The starting design is a 92-residue helical minibinder that rests mainly its first and fifth helices against the target, a MarR-family DNA-binding transcriptional regulator from Actinomycetes. All structures and binding effects described here are computed, not measured.

Target sequence: MMGPRATAAHLEAQALAMREHNAYVVLLQDAIARSAGLNGVDLQVVGVLMASGARTPGDLAAEVGVSAGGAITALVDRLERAGYVTRRRDDADRRRVLVEAVPERVLAEVGPVYGRLAARWGAYLETLSDDQVELLTTALATATAINRDEVARLRASR

Starting binder sequence: DKMSFKEFFKMMSPFLSAKRHELFAIIDDYIDNGEDKETFLKRLKEFIDKYGNGNPEDVEELIDIVEKIVDNGGDKKVFLKLYKAVQKILNR

The predicted pose of the binder on its target:
Amino acid sequence: MMGPRATAAHLEAQALAMREHNAYVVLLQDAIARSAGLNGVDLQVVGVLMASGARTPGDLAAEVGVSAGGAITALVDRLERAGYVTRRRDDADRRRVLVEAVPERVLAEVGPVYGRLAARWGAYLETLSDDQVELLTTALATATAINRDEVARLRASR
Amino acid sequence: DKMSFKEFFKMMSPFLSAKRHELFAIIDDYIDNGEDKETFLKRLKEFIDKYGNGNPEDVEELIDIVEKIVDNGGDKKVFLKLYKAVQKILNR
Repeated sequence: MMGPRATAAHLEAQALAMREHNAYVVLLQDAIARSAGLNGVDLQVVGVLMASGARTPGDLAAEVGVSAGGAITALVDRLERAGYVTRRRDDADRRRVLVEAVPERVLAEVGPVYGRLAARWGAYLETLSDDQVELLTTALATATAINRDEVARLRASR
Repeated sequence: DKMSFKEFFKMMSPFLSAKRHELFAIIDDYIDNGEDKETFLKRLKEFIDKYGNGNPEDVEELIDIVEKIVDNGGDKKVFLKLYKAVQKILNR
């Protein structure tokens, strides 16, 4: 059954909620990074390593959008000094240096924050029906796709 | 000190790629949600055939760690060993 189209008032309320959520996603990411002694790009690199395993500095630079060479080297040095990563030679190609996350350190420093956030959001989701959760999932996936496309467009125009 | 695997999984979730999250969910079903060993091993094999590197020693290590958790419970240290075993299998 087709429901009625959303009213202007409901669309305006949704737009405001979206704007405020987006602002706090940015503030939260920065606050988490600072709580761990990191900046936002540092935390992004740690996240890539946790998610995908060991990577070369060049791969990391490309992934997070920083220049190769000095910038990524300084970033990795900072992370290694802070105990979040280690370096090793690649067994398959000993000319390559691999950077690997220290998951014990990552979990100790930021795990509880993410655990609390996940628990609170999960509790909210448990109050919803399966159809409501599916709608929310679709809406978030749509918003993500729109943002990803715009990031790609803006990066290409540089 | 003492931590459930489900608690560990929630804390790690933001750091898990979609494939790693799926594998953790398969493991969680066996550890926490009452799934039997035969179903777990079947789901694990299907997952590894589709996404993993297929190294039998790495798969055996993963299974041994999971069985130890089922039999004895676990803590953060054991769960981090499991995370590292998952990394070996997916190697991405």

On the binder's first helix, F15 lies against target M50, V106, V110 and Y114, flanked by F8, M11, M12 and P14. On its fifth, K76, L80, Y83 and K84 cover target P103, E104 and L107. Each step makes one or more replacements in the baseline, the best binder so far, and is compared with it.

Step 1 tries L80Q, which ranks far worse. The leucine, on the fifth helix, covers target P103, E104 and L107, whereas the glutamine variant cannot be placed reliably. A polar amide probably suits this largely nonpolar patch poorly.

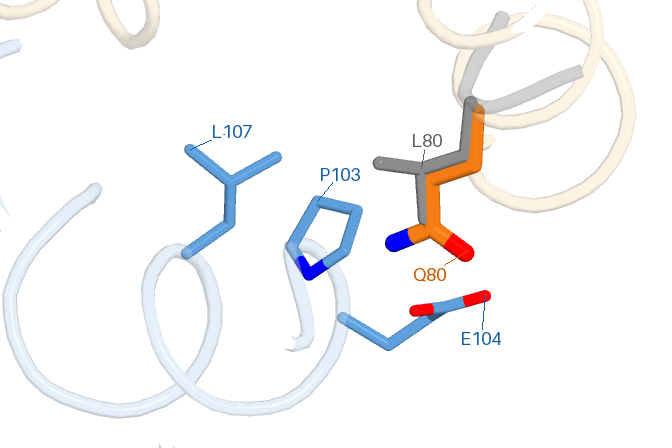
Binder L80Q near target P103, E104 and L107, with the old side chain gray, the new one orange and the target's residues blue. Here and below, any dashes link polar atoms that lie close in one sampled model; the discussion ignores those that don't recur across predictions.

Step 2 combines F8W, R20K, K84E and R92H, and predicted binding is reduced. Tryptophan still reaches target L107, and lysine keeps the hydrogen bond to the target A51 backbone but loses arginine's packing against A51 and S52. K84E gives up contact with target P103 and turns a salt bridge with target E104 into a possible repulsion. Binder position 92 stays off the interface. The charge reversal is a plausible cause, but is not tested alone.

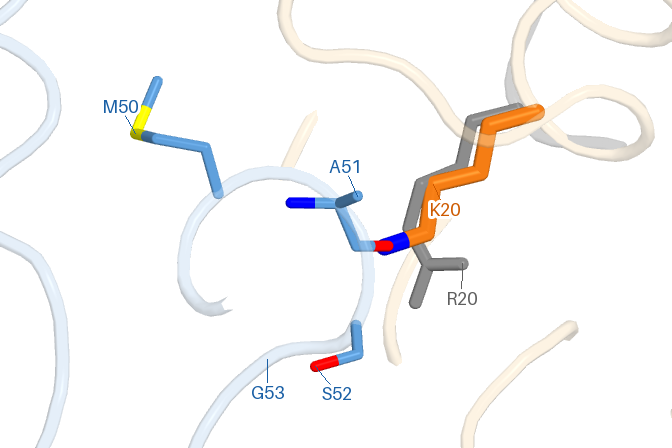
Binder R20K beside target M50, A51, S52 and G53.

In step 3, L80K is strongly disfavored by the calculation. As with glutamine, no dependable binding mode emerges. Although target E104 is nearby, a charged tip apparently cannot substitute for leucine's contact with target P103 and L107.

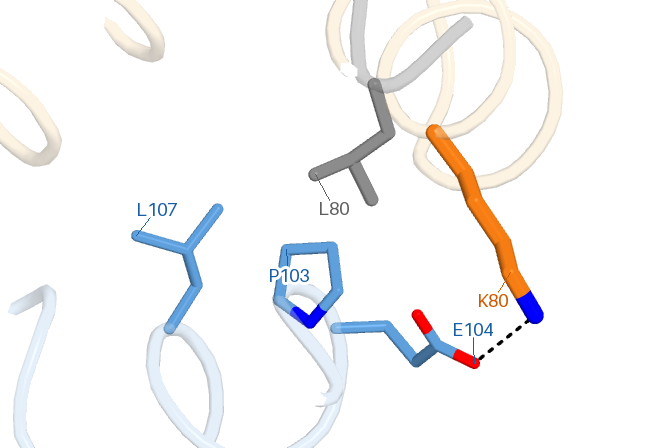
Binder L80K with target P103, E104 and L107.

Step 4 makes K10D, F15L, Y83K and R92T, and computed binding goes down, with the binder's placement left uncertain. Binder K10 only grazes the target and R92 makes no lasting contact, so suspicion falls on the removal of the two aromatic rings that lie against target M50.

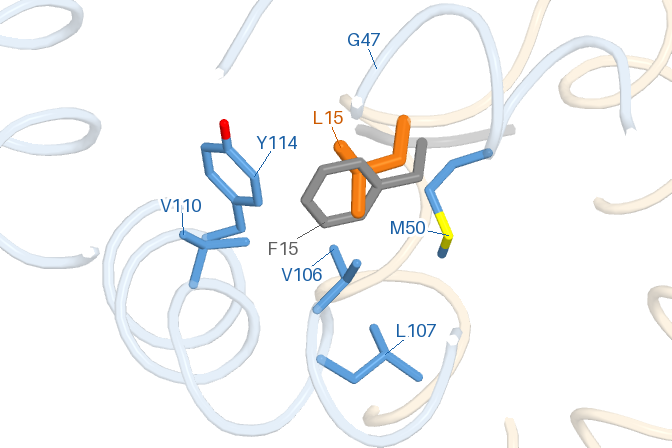
Binder F15L among target G47, M50, V106, L107, V110 and Y114.

The step 5 set, F8M, F15M, R20K and Q87M, is expected to hurt badly. The model finds no convincing arrangement for the complex. Flexible methionines replace two rings on the first helix and the glutamine that hydrogen-bonds to the target M50 backbone, and the loss cannot be assigned to any one replacement.

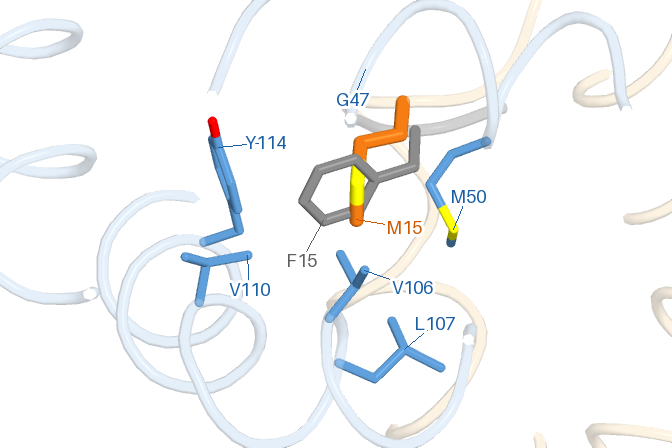
Binder F15M facing target G47, M50, V106, L107, V110 and Y114.

Step 6 tests F8Q alone, and it ranks worse. The phenylalanine rests on target L107, while with glutamine the docking is in doubt. This suggests that nonpolar cover for that leucine matters.

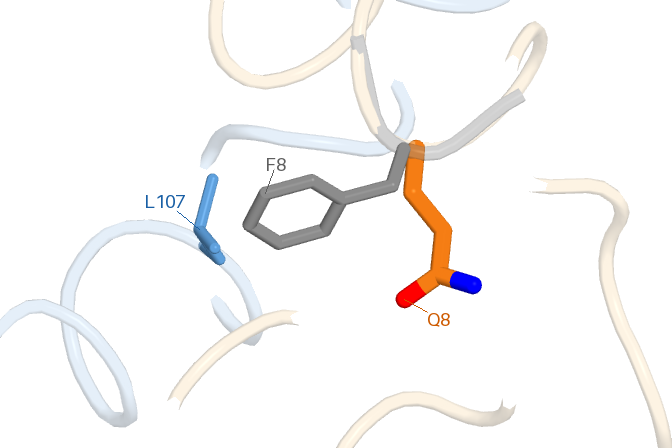
Binder F8Q next to target L107.

With F15A in step 7, predicted binding is reduced. The main-chain hydrogen bond to target A51 survives, as it needs no particular side chain, but the contacts with target M50, V106, V110 and Y114 disappear. A methyl group is presumably too small to fill the space between them.

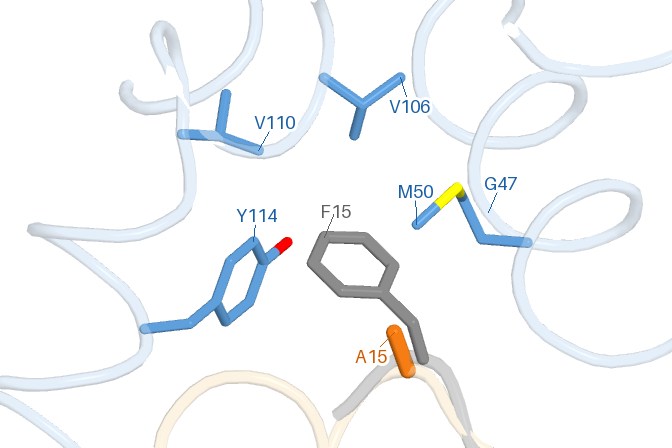
Binder F15A with target G47, M50, V106, V110 and Y114.

Step 8 introduces Y83L on the fifth helix, which is disfavored by the calculation. Leucine still touches target P103 but neither lies against target M50 nor hydrogen-bonds to its backbone. Binder R20 gains a bond to that backbone while leaving target S52, and binder K84 slips off target P103. The shorter side chain seems unable to span the site.

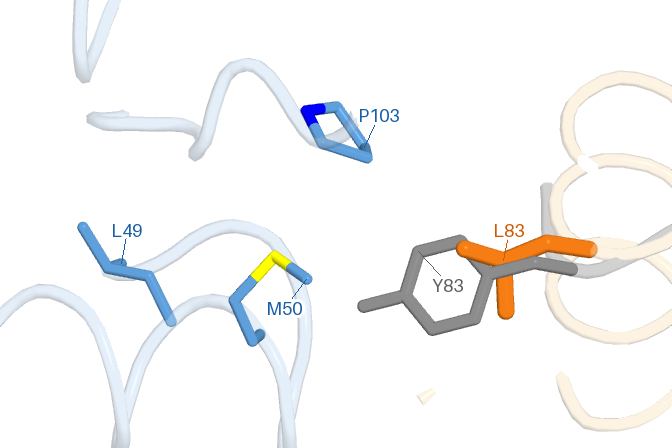
Binder Y83L near target L49, M50 and P103.

In step 9, K10N is expected to help. On the first helix, at the rim of the interface, lysine merely brushes target Y114 and A118, whereas asparagine settles against A118. Binder F15 also gains contact with target G47, although binder K84 loses target P103. The compact side chain may let the helix sit closer, and K10N joins the baseline.

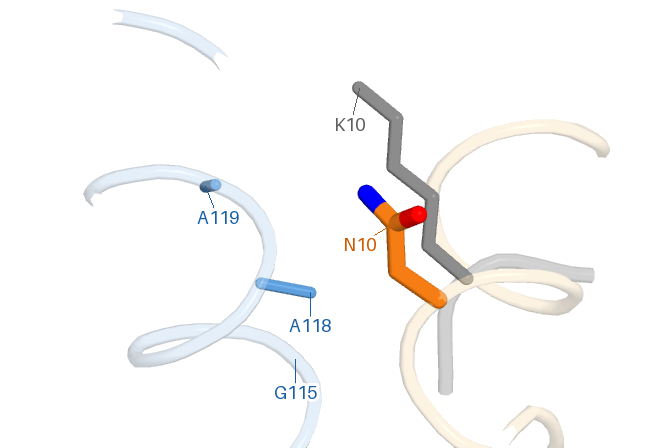
Binder K10N beside target G115, A118 and A119.

Step 10 makes Y83F, and predicted binding is essentially unchanged. The ring still bridges target M50 and P103, while the hydrogen bond to the M50 backbone is lost, as is binder M12's contact with M50. Together with Y83L, this suggests that the ring matters more than the hydroxyl. The baseline keeps tyrosine.

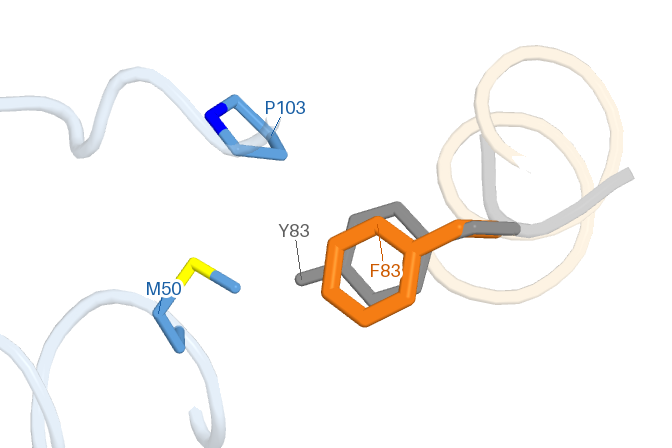
Binder Y83F with target M50 and P103.

Step 11 brings together F8V, M11W, P14L and L80R, and computed binding goes down sharply. The original side chains cover target L107, G111, Y114 and the P103 region, and the variant has no well-defined position on the target. Arginine at binder position 80 echoes the earlier glutamine and lysine, but the other replacements may also contribute.

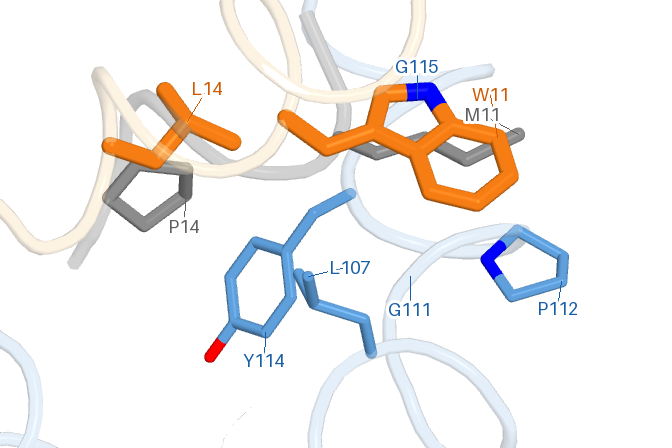
Binder M11W and P14L opposite target L107, G111, P112, Y114 and G115.

In step 12, L41M ranks about the same. Neither side chain, on the binder's third helix, makes lasting contact with the target, and the replacement is not kept.

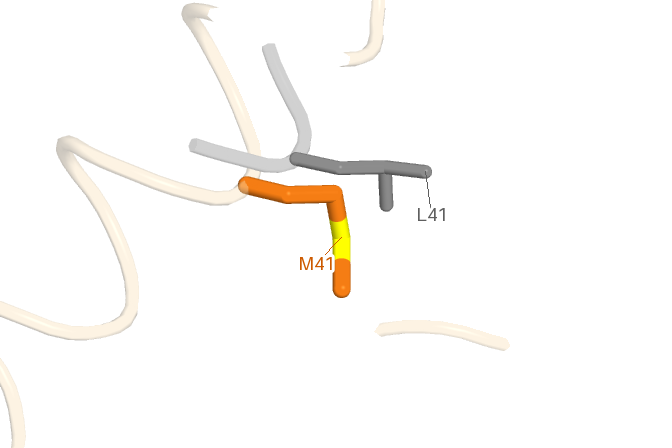
Binder L41M, with no target residue close enough to draw.

Step 13 applies N10D, M11Q, R20S and L80A, with little change in predicted binding. Aspartate stays on target A118, and glutamine retains target L107 and G111 while adding P112. Serine loses the hydrogen bond that binder R20 makes to the target M50 backbone in this baseline, and alanine holds target P103 and E104 but not L107. Meanwhile, binder K84 regains target P103, and binder N91 bonds to the backbone of target A51 and S52. Gains and losses may cancel, and the baseline stands.

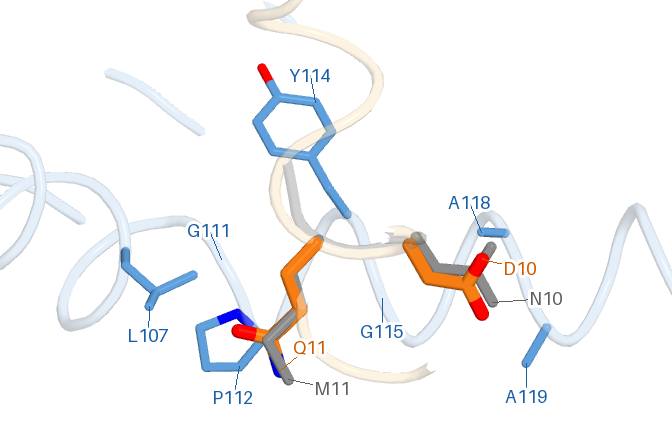
Binder M11Q and N10D along target L107, G111, P112, Y114, G115, A118 and A119.

Step 14 tries R20M on the second helix, and predicted binding is improved. Methionine gives up arginine's hydrogen bond to the target M50 backbone and nestles against target A51. Binder Q87 now bonds to the M50 backbone, and binder N91 bonds to the A51 backbone and touches target S52. Removing arginine may give the fifth helix access to this stretch, as N91 also engages in the variant with serine here. R20M is carried forward.

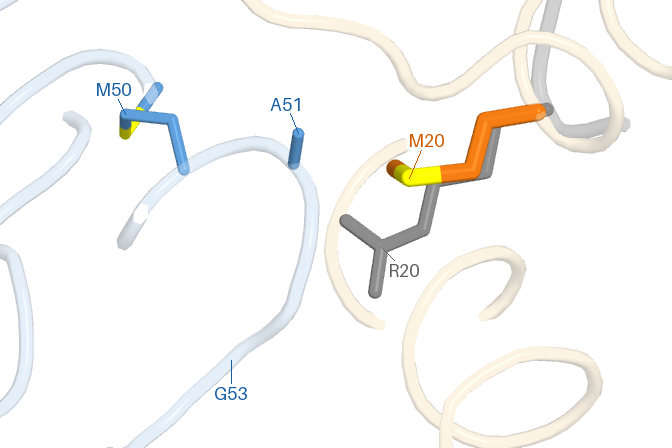
Binder R20M near target M50, A51 and G53.

The step 15 variant, with F8W, P14F, K76Y and N91Q, ranks far worse. The new phenylalanine extends from target Y114 to L117 and A118, and tyrosine keeps contact with target L107, which binder F15 now also reaches. However, tryptophan only skims L107, and glutamine loses the bond to target A51 and most contact with S52. Binder L80 also leaves L107, and binder K84 loses its salt bridge to target E104. The larger side chains may collectively pry the binder out of position.

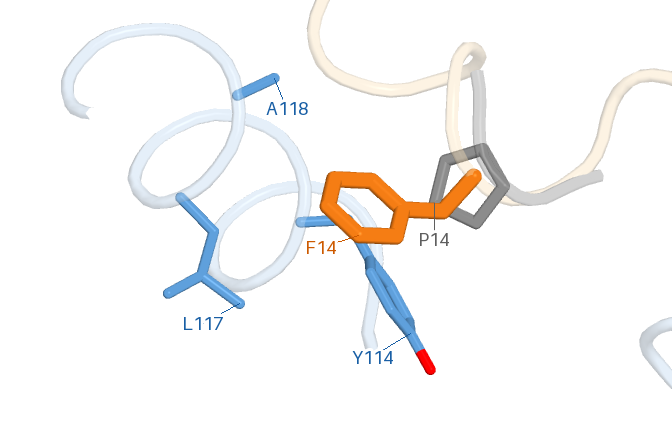
Binder P14F against target Y114, L117 and A118.

Step 16 combines M11A, F79Y, L80I and Q87N, and is favored by the calculation. Alanine keeps contact with target G111 but releases L107, while isoleucine preserves leucine's contacts with target P103, E104 and L107. Binder position 79 remains off the interface, and asparagine loses the bond to the target M50 backbone, only grazing G53. These contacts do not explain the gain, and no replacement is isolated. All four are kept.

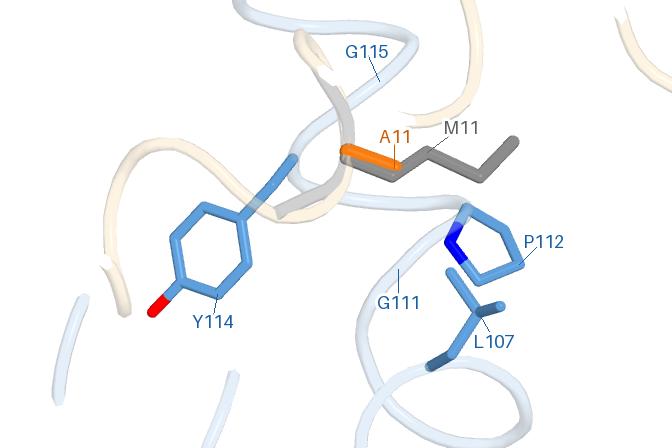
Binder M11A facing target L107, G111, P112, Y114 and G115.

This is the best design overall. It carries K10N, M11A, R20M, F79Y, L80I and Q87N, ranks far better than the start, and has a confidently predicted interface.

Final binder sequence: DKMSFKEFFNAMSPFLSAKMHELFAIIDDYIDNGEDKETFLKRLKEFIDKYGNGNPEDVEELIDIVEKIVDNGGDKKVYIKLYKAVNKILNR

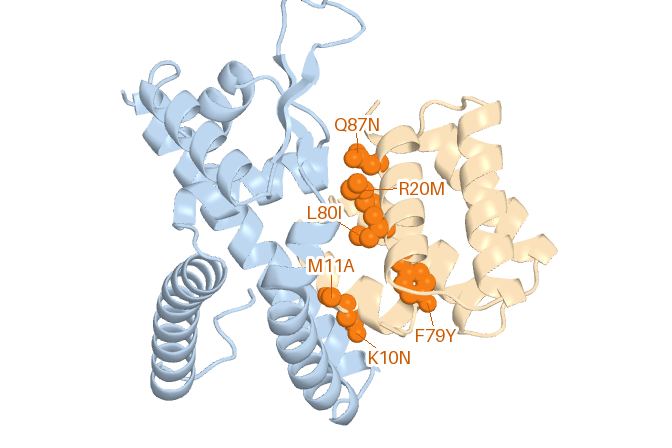
The final complex, with the target pale blue, the binder pale orange and side chains that differ from the start as orange spheres.

Against this target, the predictions favor a nonpolar core: phenylalanine at binder position 15 among target M50, V106, V110 and Y114, phenylalanine at 8 on target L107, an aromatic ring at 83 across target M50 and P103, and leucine or isoleucine at 80, where alanine is tolerated in one combination. Around the core, they favor asparagine over lysine at binder position 10 and methionine over arginine at 20. The best design also pairs binder K84 with target E104 and binder N91 with the target A51 backbone, though neither is tested alone. The predictions argue against long polar or charged side chains at binder position 80, glutamine at 8, trading the rings at 15 or 83 for smaller side chains, and enlarging several interface residues at once.